# A helical minibinder against a Penicillium cyanovirin-N domain-containing protein

## The starting design and how it sits

The starting design is a 91-residue minibinder that rests its first and third helices against a cyanovirin-N domain-containing protein from Penicillium.

Target sequence: MAFQKTACGVHLDAQPGATTLIATCNNDEGSGLETALVLDDYLGNEDGHLTWGGHGFSQKARNMSVSSEGPNHDPILHVDLAGPDGKYTTSDIDLAEHIANIDGELVVLPL

Starting binder sequence: NRLSEKRRKNGMELVEALNDMREITKQIKAAGGDEQKFKRLLKRVKRVRKAMERLVKRVGGNLSLERILRLIKRLERRVKRALREAKARNN

Predicted starting complex, target first:
């Protein structure tokens, strides 16, 4: 489920501990609706690495961005995360790995 | 182990519900005002909603599943609306 194929304007509102993914998503009736998903509810920082199923990844984070990469325009989250020793490590994740657009809403699939 | 099998079963049920939602959406668009097709779609979406209600209750406390359930309920209202409109056209 590649949510970016039915969405545009994908970006972040960076707020430590409450960083939000924002996009305009097509609903099943053909309308584009701006919608948001709080990523910190679904992503954590495990020793400097982004982890699905965790929480609060952006509490100690730097240099957050989302890029559109490859022929499928994969929405890649880039962030520097603090590890247990306090050193920052760059971590990347494909948001479409678990995020879907369902009827104009961004949903993290717990699969 | 039992926890892994439980999570796998829950995941399979979720995938089934998502597939059903997609198919129902396609069939609403393809029904062309056919009252009988919308009656069948209504029965189908009600079954999906009930299955999802059981999954939401069984897992408990999962925001994504609760959101998907709300989206299924929205799809059910869409089918009900389409059925009402089809009945009005045929009378």
């Amino acid at each position: 489920m590649a949510f970016q194929k039915t969405a545009c304007g994908v970006h972040l509102d960076a707020q430590p501990g409450a960083t939000t993914l924002i996009a305009t998503c097509n609903n099943d009736e053909g309308s584009g609706l701006e919608t948001a998903l709080v990523l910190d509810d679904y992503l954590g920082n495990e020793d400097g690495h982004l982890t699905w199923g965790g929480h609060g990844f952006s509490q100690k984070a730097r240099n957050m961005s989302v890029s559109s990469e490859g022929p499928n325009h994969d929405p890649i989250l880039h962030v520097d995360l603090a590890g247990p020793d306090g050193k920052y490590t760059t971590s990347d994740i494909d948001l479409a790995e678990h995020i879907a657009n369902i009827d104009g809403e961004l949903v993290v699939l717990p699969l | 182990n039992r926890l892994s099998e439980k999570r796998r079963k829950n995941g399979m049920e979720l995938v089934e519900a998502l597939n059903d939602m997609r198919e129902i959406t396609k069939q609403i668009k393809a029904a062309g005002g056919d009252e009988q097709k919308f009656k069948r779609l209504l029965k189908r979406v009600k079954r999906v909603r009930k299955a999802m209600e059981r999954l939401v209750k069984r897992v408990g406390g999962n925001l994504s599943l609760e959101r998907i359930l709300r989206l299924i309920k929205r799809l059910e209202r869409r089918v009900k609306r389409a059925l009402r409109e089809a009945k009005a056209r045929n009378n």

All structures and changes in binding described here are predicted, not measured.

Binder L14, V15, L18, L65 and I68 cover the target's hydrophobic C-terminal stretch, from V107 to L111, while binder S64 and R67 hydrogen-bond to the backbone of target V108 and L106, respectively. Binder R67, R74, R78 and R81 form salt bridges to an acidic surface comprising target E29, D103 and E105.

Each mutant is made from, and compared with, the best design so far, called the incumbent. Residues belong to the binder unless marked as the target's.

## Helix 3 and the target's acidic surface

The first mutant is L14F+R67I+R74Y. L14 rests on target P110 and L111, R67 pairs with target E105, and R74 pairs with target D103 and E105. In the prediction, these mutations hurt binding greatly. No reliable bound structure emerges, so new contacts cannot be assigned, but removing two arginines from an acidic surface is a plausible cause.

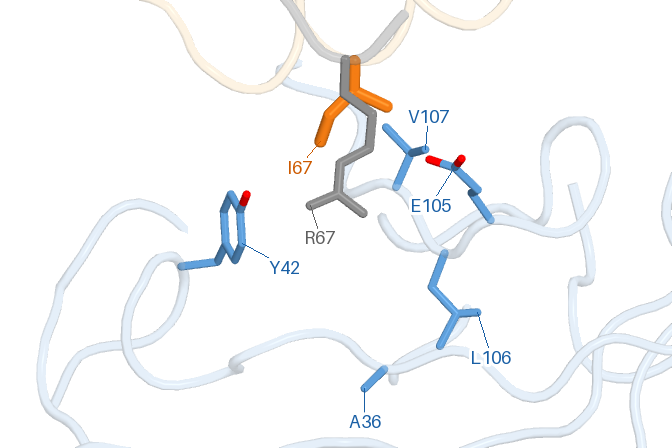
R67I is overlaid on the incumbent's pose near target E105, L106 and V107, with the old side chain gray, the new one orange and target residues blue. The close-ups each come from a single predicted structure, whose polar contacts are dashed; a bond that most other predictions lack is treated as absent in the text.

In T25N+L71Y+R74Q, the R74 mutation accompanies changes to T25, which hydrogen-bonds to target D28, and L71, which lies against target I102 and E105. The combination sharply weakens predicted binding, and the binder's placement is uncertain. Glutamine cannot form salt bridges, and tyrosine may be too bulky for the leucine's site.

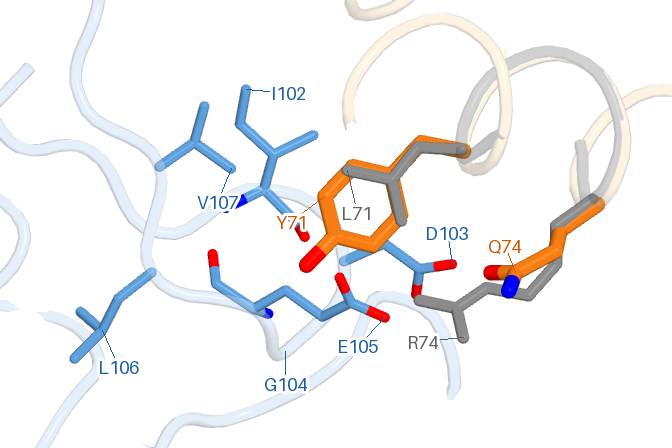
L71Y and R74Q are overlaid on the incumbent's pose beside target I102 through V107.

L71M+R74A+R78K alters the same L71 and R74 sites along with R78, a salt-bridge partner of target E29. When it is introduced, the modelled complex is much weaker and has no dependable geometry. Methionine stays hydrophobic and lysine stays positive, so truncating R74 is the likeliest cause, although it is not tested alone.

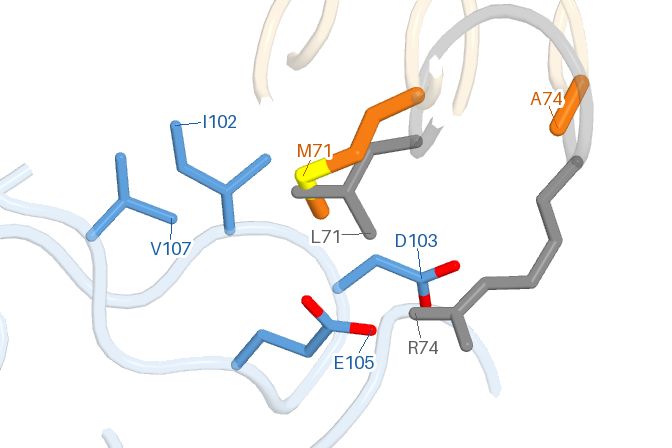
L71M and R74A are shown with target I102, D103, E105 and V107.

## Helix 1 and the contacts along the target's strand

L18W+R22Y+K29H puts three rings on helix 1, where L18 contacts target L109, R22 has no persistent partner and K29 grazes target D28. The mutant is expected to bind far less tightly. Its position is unresolved, and crowding by the rings is only a possible explanation.

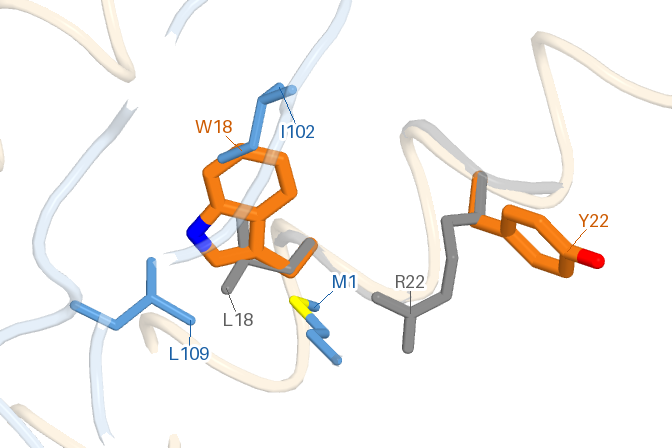
L18W and R22Y are overlaid on the incumbent's pose near target M1, I102 and L109.

G11W+T25R+I68V replaces a glycine that brushes target L111, the threonine bonded to target D28 and an isoleucine resting on target V107. These mutations are computed to hurt binding severely, leaving no clear pose. Arginine could in principle pair with the aspartate, but added bulk at position 11 or reduced packing at position 68 may outweigh any benefit.

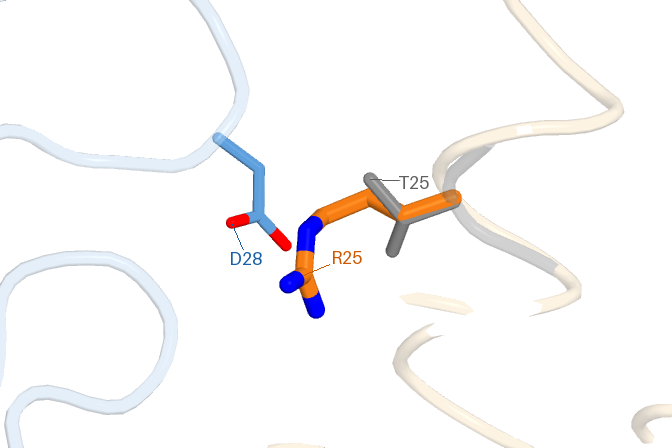
T25R is overlaid on the incumbent's pose beside target D28.

N10E+N19S+R67Q changes two asparagines without lasting target contacts, together with R67, which engages the target's E105 carboxylate, L106 backbone and V107 side chain. The combination greatly strengthens predicted binding and becomes the incumbent, so all three mutations carry forward. Q67 keeps the backbone hydrogen bond and the packing, and it now hydrogen-bonds to target E105. Charge therefore appears dispensable here when an amide preserves the hydrogen bonding. Such similar contacts do not explain the size of the gain, and the helix 1 mutations may contribute.

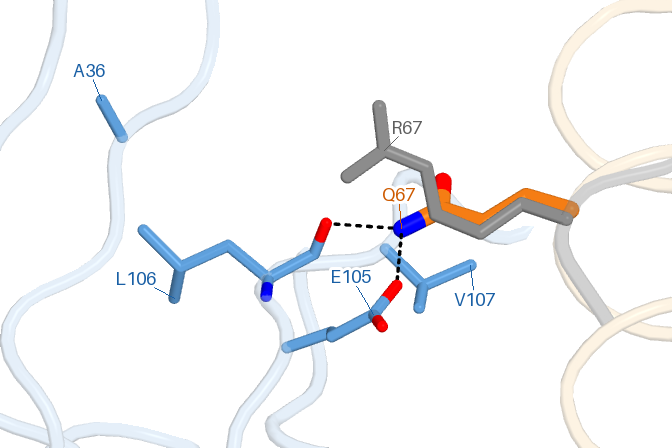
R67Q is shown with target A36, E105, L106 and V107.

## Both ends of the helix 3 contact surface

In T25V+L65F+R78Y, the original T25 hydrogen-bonds to target D28, L65 sits on target P110, and R78 now only skims target D28 and E29. With these mutations, the predicted complex is much weaker and poorly defined. Valine lacks threonine's hydroxyl, and phenylalanine may overfill the space beside the proline.

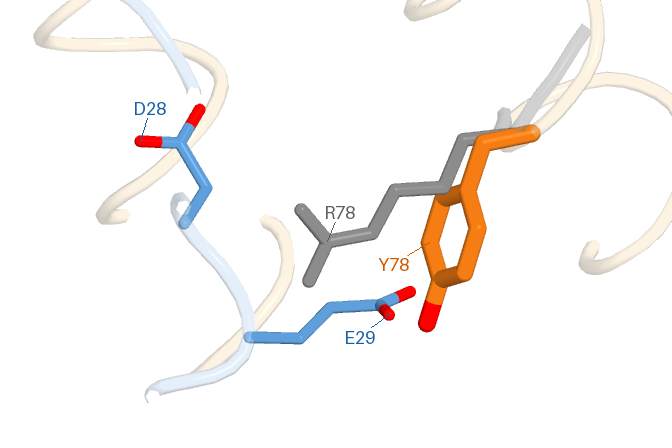
R78Y is overlaid on the incumbent's pose near target D28 and E29.

G11W+R22W+R74H affects glancing contacts of G11 with target L111 and of R22 with target M1, as well as the R74 salt bridges to target D103 and E105. The mutant is expected to bind much less tightly and cannot be placed reliably. Histidine, shorter and mostly neutral, probably substitutes poorly for arginine, though either tryptophan could also interfere.

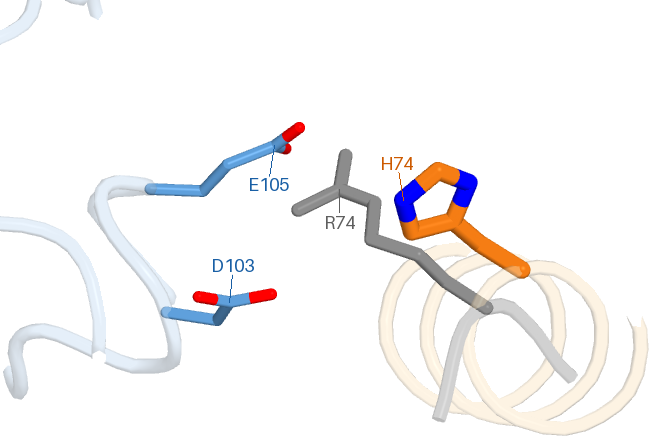
R74H is shown with target D103 and E105.

L14W+S64V+R78H changes the leucine on target P110 and L111, the serine bonded to the backbone of target V108, and the lightly engaged R78. In the prediction, it hurts binding greatly and yields no settled arrangement. Valine's side chain cannot hydrogen-bond, so it may leave a polar backbone group covered but unpartnered.

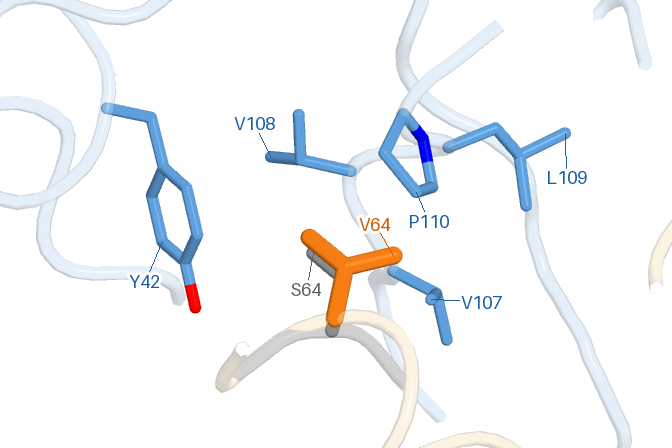
S64V is overlaid on the incumbent's pose near target Y42 and V107 through P110.

In N62I+Q67M+R74K, loop residue N62 starts at the edge of target P110, Q67 bonds to target E105 and the L106 backbone, and R74 bridges target D103 and E105. The combination strongly weakens computed binding, with no trustworthy pose. Methionine gives up the amide's hydrogen bonds, while lysine keeps the charge but may not span several acceptors as arginine's broad guanidinium group does.

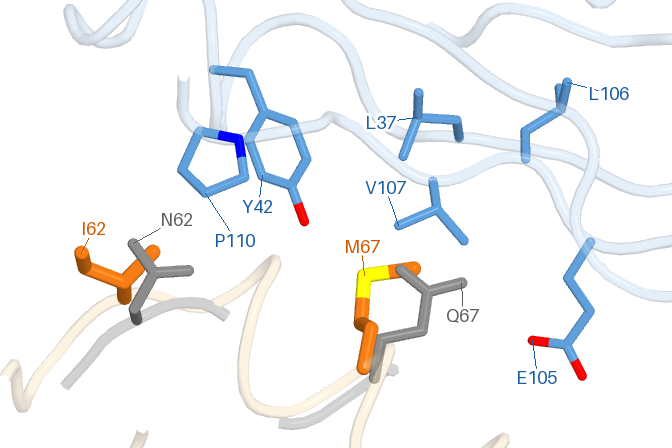
Q67M and N62I are shown with target Y42, E105, L106, V107 and P110.

L63W+S64Q+L71F enlarges L63, which grazes target Y42, S64, which bonds to the target V108 backbone, and L71, which lies on target I102 and E105. When it is introduced, the modelled complex is far weaker and its geometry uncertain. The larger side chains may hold helix 3 away from the target's strand.

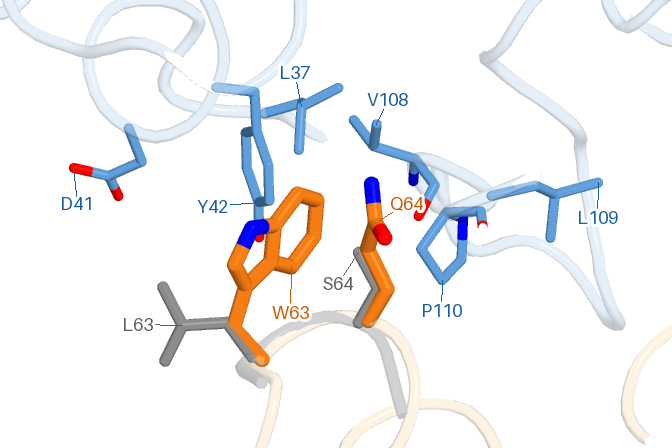
S64Q and L63W are overlaid on the incumbent's pose near target D41, Y42, V108 and P110.

## The surface around target D28

R7N+I24E+K29L changes R7 and I24, neither in steady contact with the target, and K29, which hydrogen-bonds to the backbone of target D28 in the incumbent. The mutant is expected to bind more tightly and becomes the incumbent, with all three mutations retained. None of the new side chains holds a persistent contact, but the binder shifts. L14 leaves target P110 and L111, and V15 leaves target L111, while L3 settles onto both and R8 meets target P110. The gain may come from this repositioning, which cannot be assigned to any one mutation.

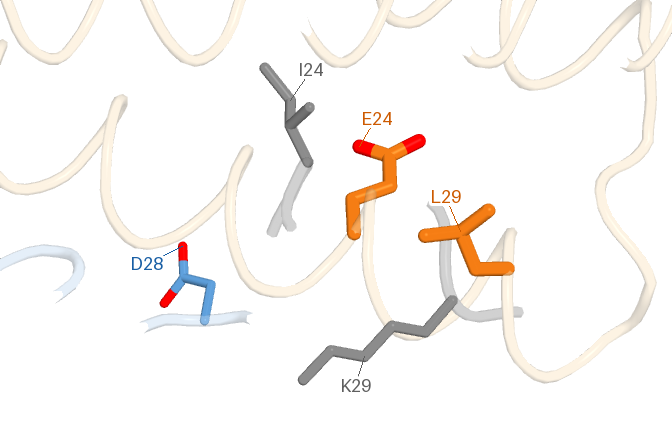
K29L and I24E are shown with target D28.

R8L+R22Q+K26S acts on the shifted interface, where R8 lies against target P110 and L111, R22 and K26 form salt bridges to target D28, and R22 also touches target I102. These mutations are predicted to hurt binding. L8 preserves the packing and Q22 hydrogen-bonds to target D28, but S26 hardly reaches it, and V15 loses target L109. A neutral hydrogen bond probably does not make up for the lost charge pairing.

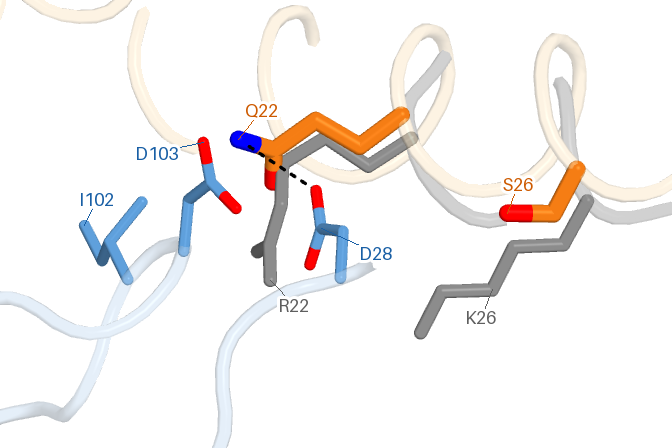
R22Q and K26S are shown with target D28, I102 and D103.

R22E+S64E+R78L replaces the arginine on target D28 and I102, the serine on the target V108 backbone, and R78, now paired with target D28 and D103. The combination greatly weakens predicted binding. E22 sits near the like-charged target D103, and L78 has no steady partner. E64 touches target V108 but hydrogen-bonds to the target L111 backbone instead, while V15 and I68 lose their packing on target L109 and V107. Repulsion and lost salt bridges are likely contributors.

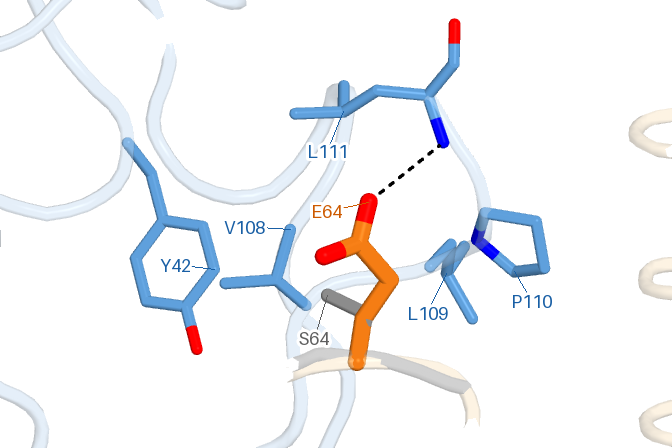
S64E is shown with target Y42 and V108 through L111.

## The surface around target I102 and D103

In V15F+L18V+R74S, V15 initially covers target L109 and P110, L18 brushes target I102, and R74 holds target D103 and E105. With these mutations, the modelled complex is much weaker. F15 reaches target M1, I102 and L109, and L71 gains target V107, but V18 and S74 lack stable contacts. Q67 loses its hydrogen bond to target E105, I68 leaves target V107, and R8 leaves target L111. The new hydrophobic contacts apparently cannot offset these losses.

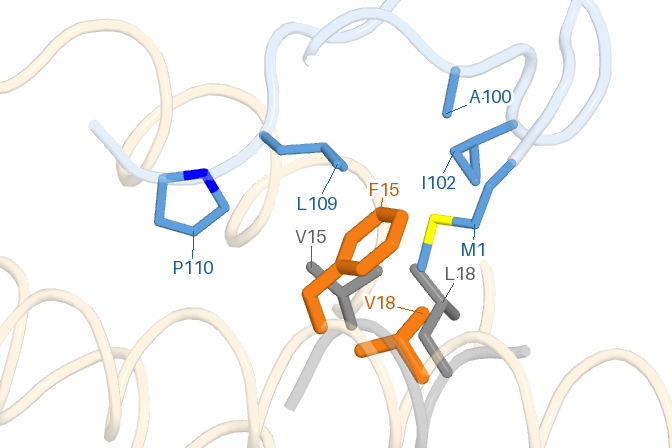
V15F and L18V are shown with target M1, I102, L109 and P110.

R22H+L63V+R74Y replaces both the arginine paired with target D28 and the one paired with target D103 and E105, along with L63, which rests on target D41. The mutant is expected to bind far less tightly. H22 hydrogen-bonds to target D28 and touches target D103, V63 moves to target Y42, and Y74 only skims target D103. L18, L71 and R78 gain packing, whereas R8 and V15 lose some and K26 loses its salt bridge. Weaker charge pairing again seems the likeliest reason.

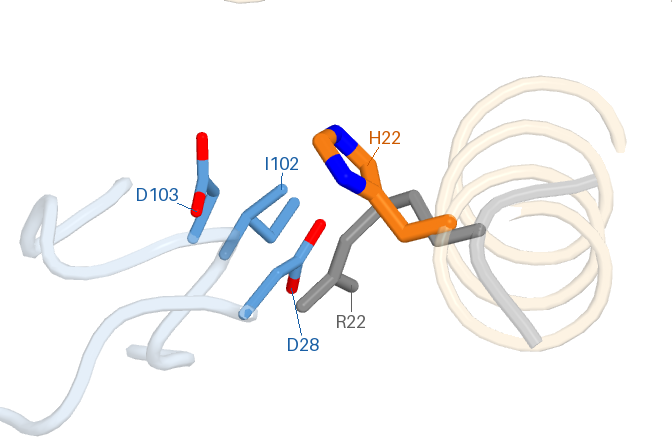
R22H is shown with target D28, I102 and D103.

## The interface as a whole

The best design is R7N+N10E+N19S+I24E+K29L+R67Q, which is predicted to bind far more tightly than the starting design and has a confidently modelled interface.

Final binder sequence: NRLSEKNRKEGMELVEALSDMREETKQILAAGGDEQKFKRLLKRVKRVRKAMERLVKRVGGNLSLEQILRLIKRLERRVKRALREAKARNN

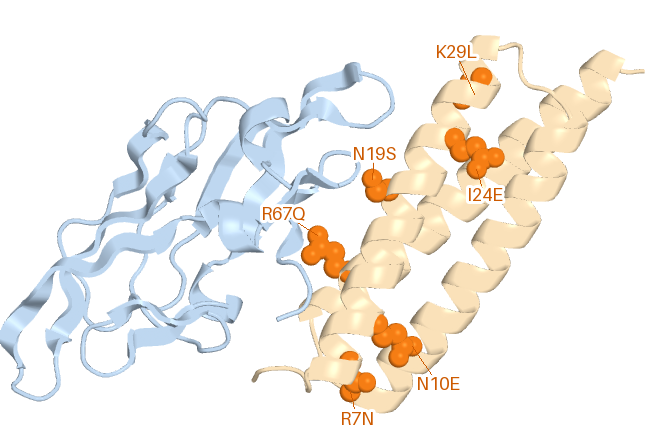
The whole final complex is shown with the target pale blue, the binder pale orange and side chains that differ from the start as orange spheres.

The predictions favor positive side chains facing the target's acidic surface: R22 and K26 at target D28, R78 between target D28 and D103, and R74 at target D103 and E105. Every mutant that replaces R74, even with lysine, fares far worse, although each also carries other mutations.

Along the target's strand, they favor polar side chains that hydrogen-bond to the backbone, namely a small serine at position 64 for target V108 and a neutral glutamine at position 67 for target L106. Around these, aliphatic L63, L65, I68 and L71 supply the packing. The target's tail, L109 to L111, is covered by binder L3, R8, M12 and V15, while R2 bonds to the backbone of target W52 and L111.

Because the mutations come in groups, the cautions are inferences. The predictions disfavor neutralizing or reversing the charges facing target D28 and D103, removing the hydrogen bonds to the strand's backbone, and crowding the interface with large aromatic side chains.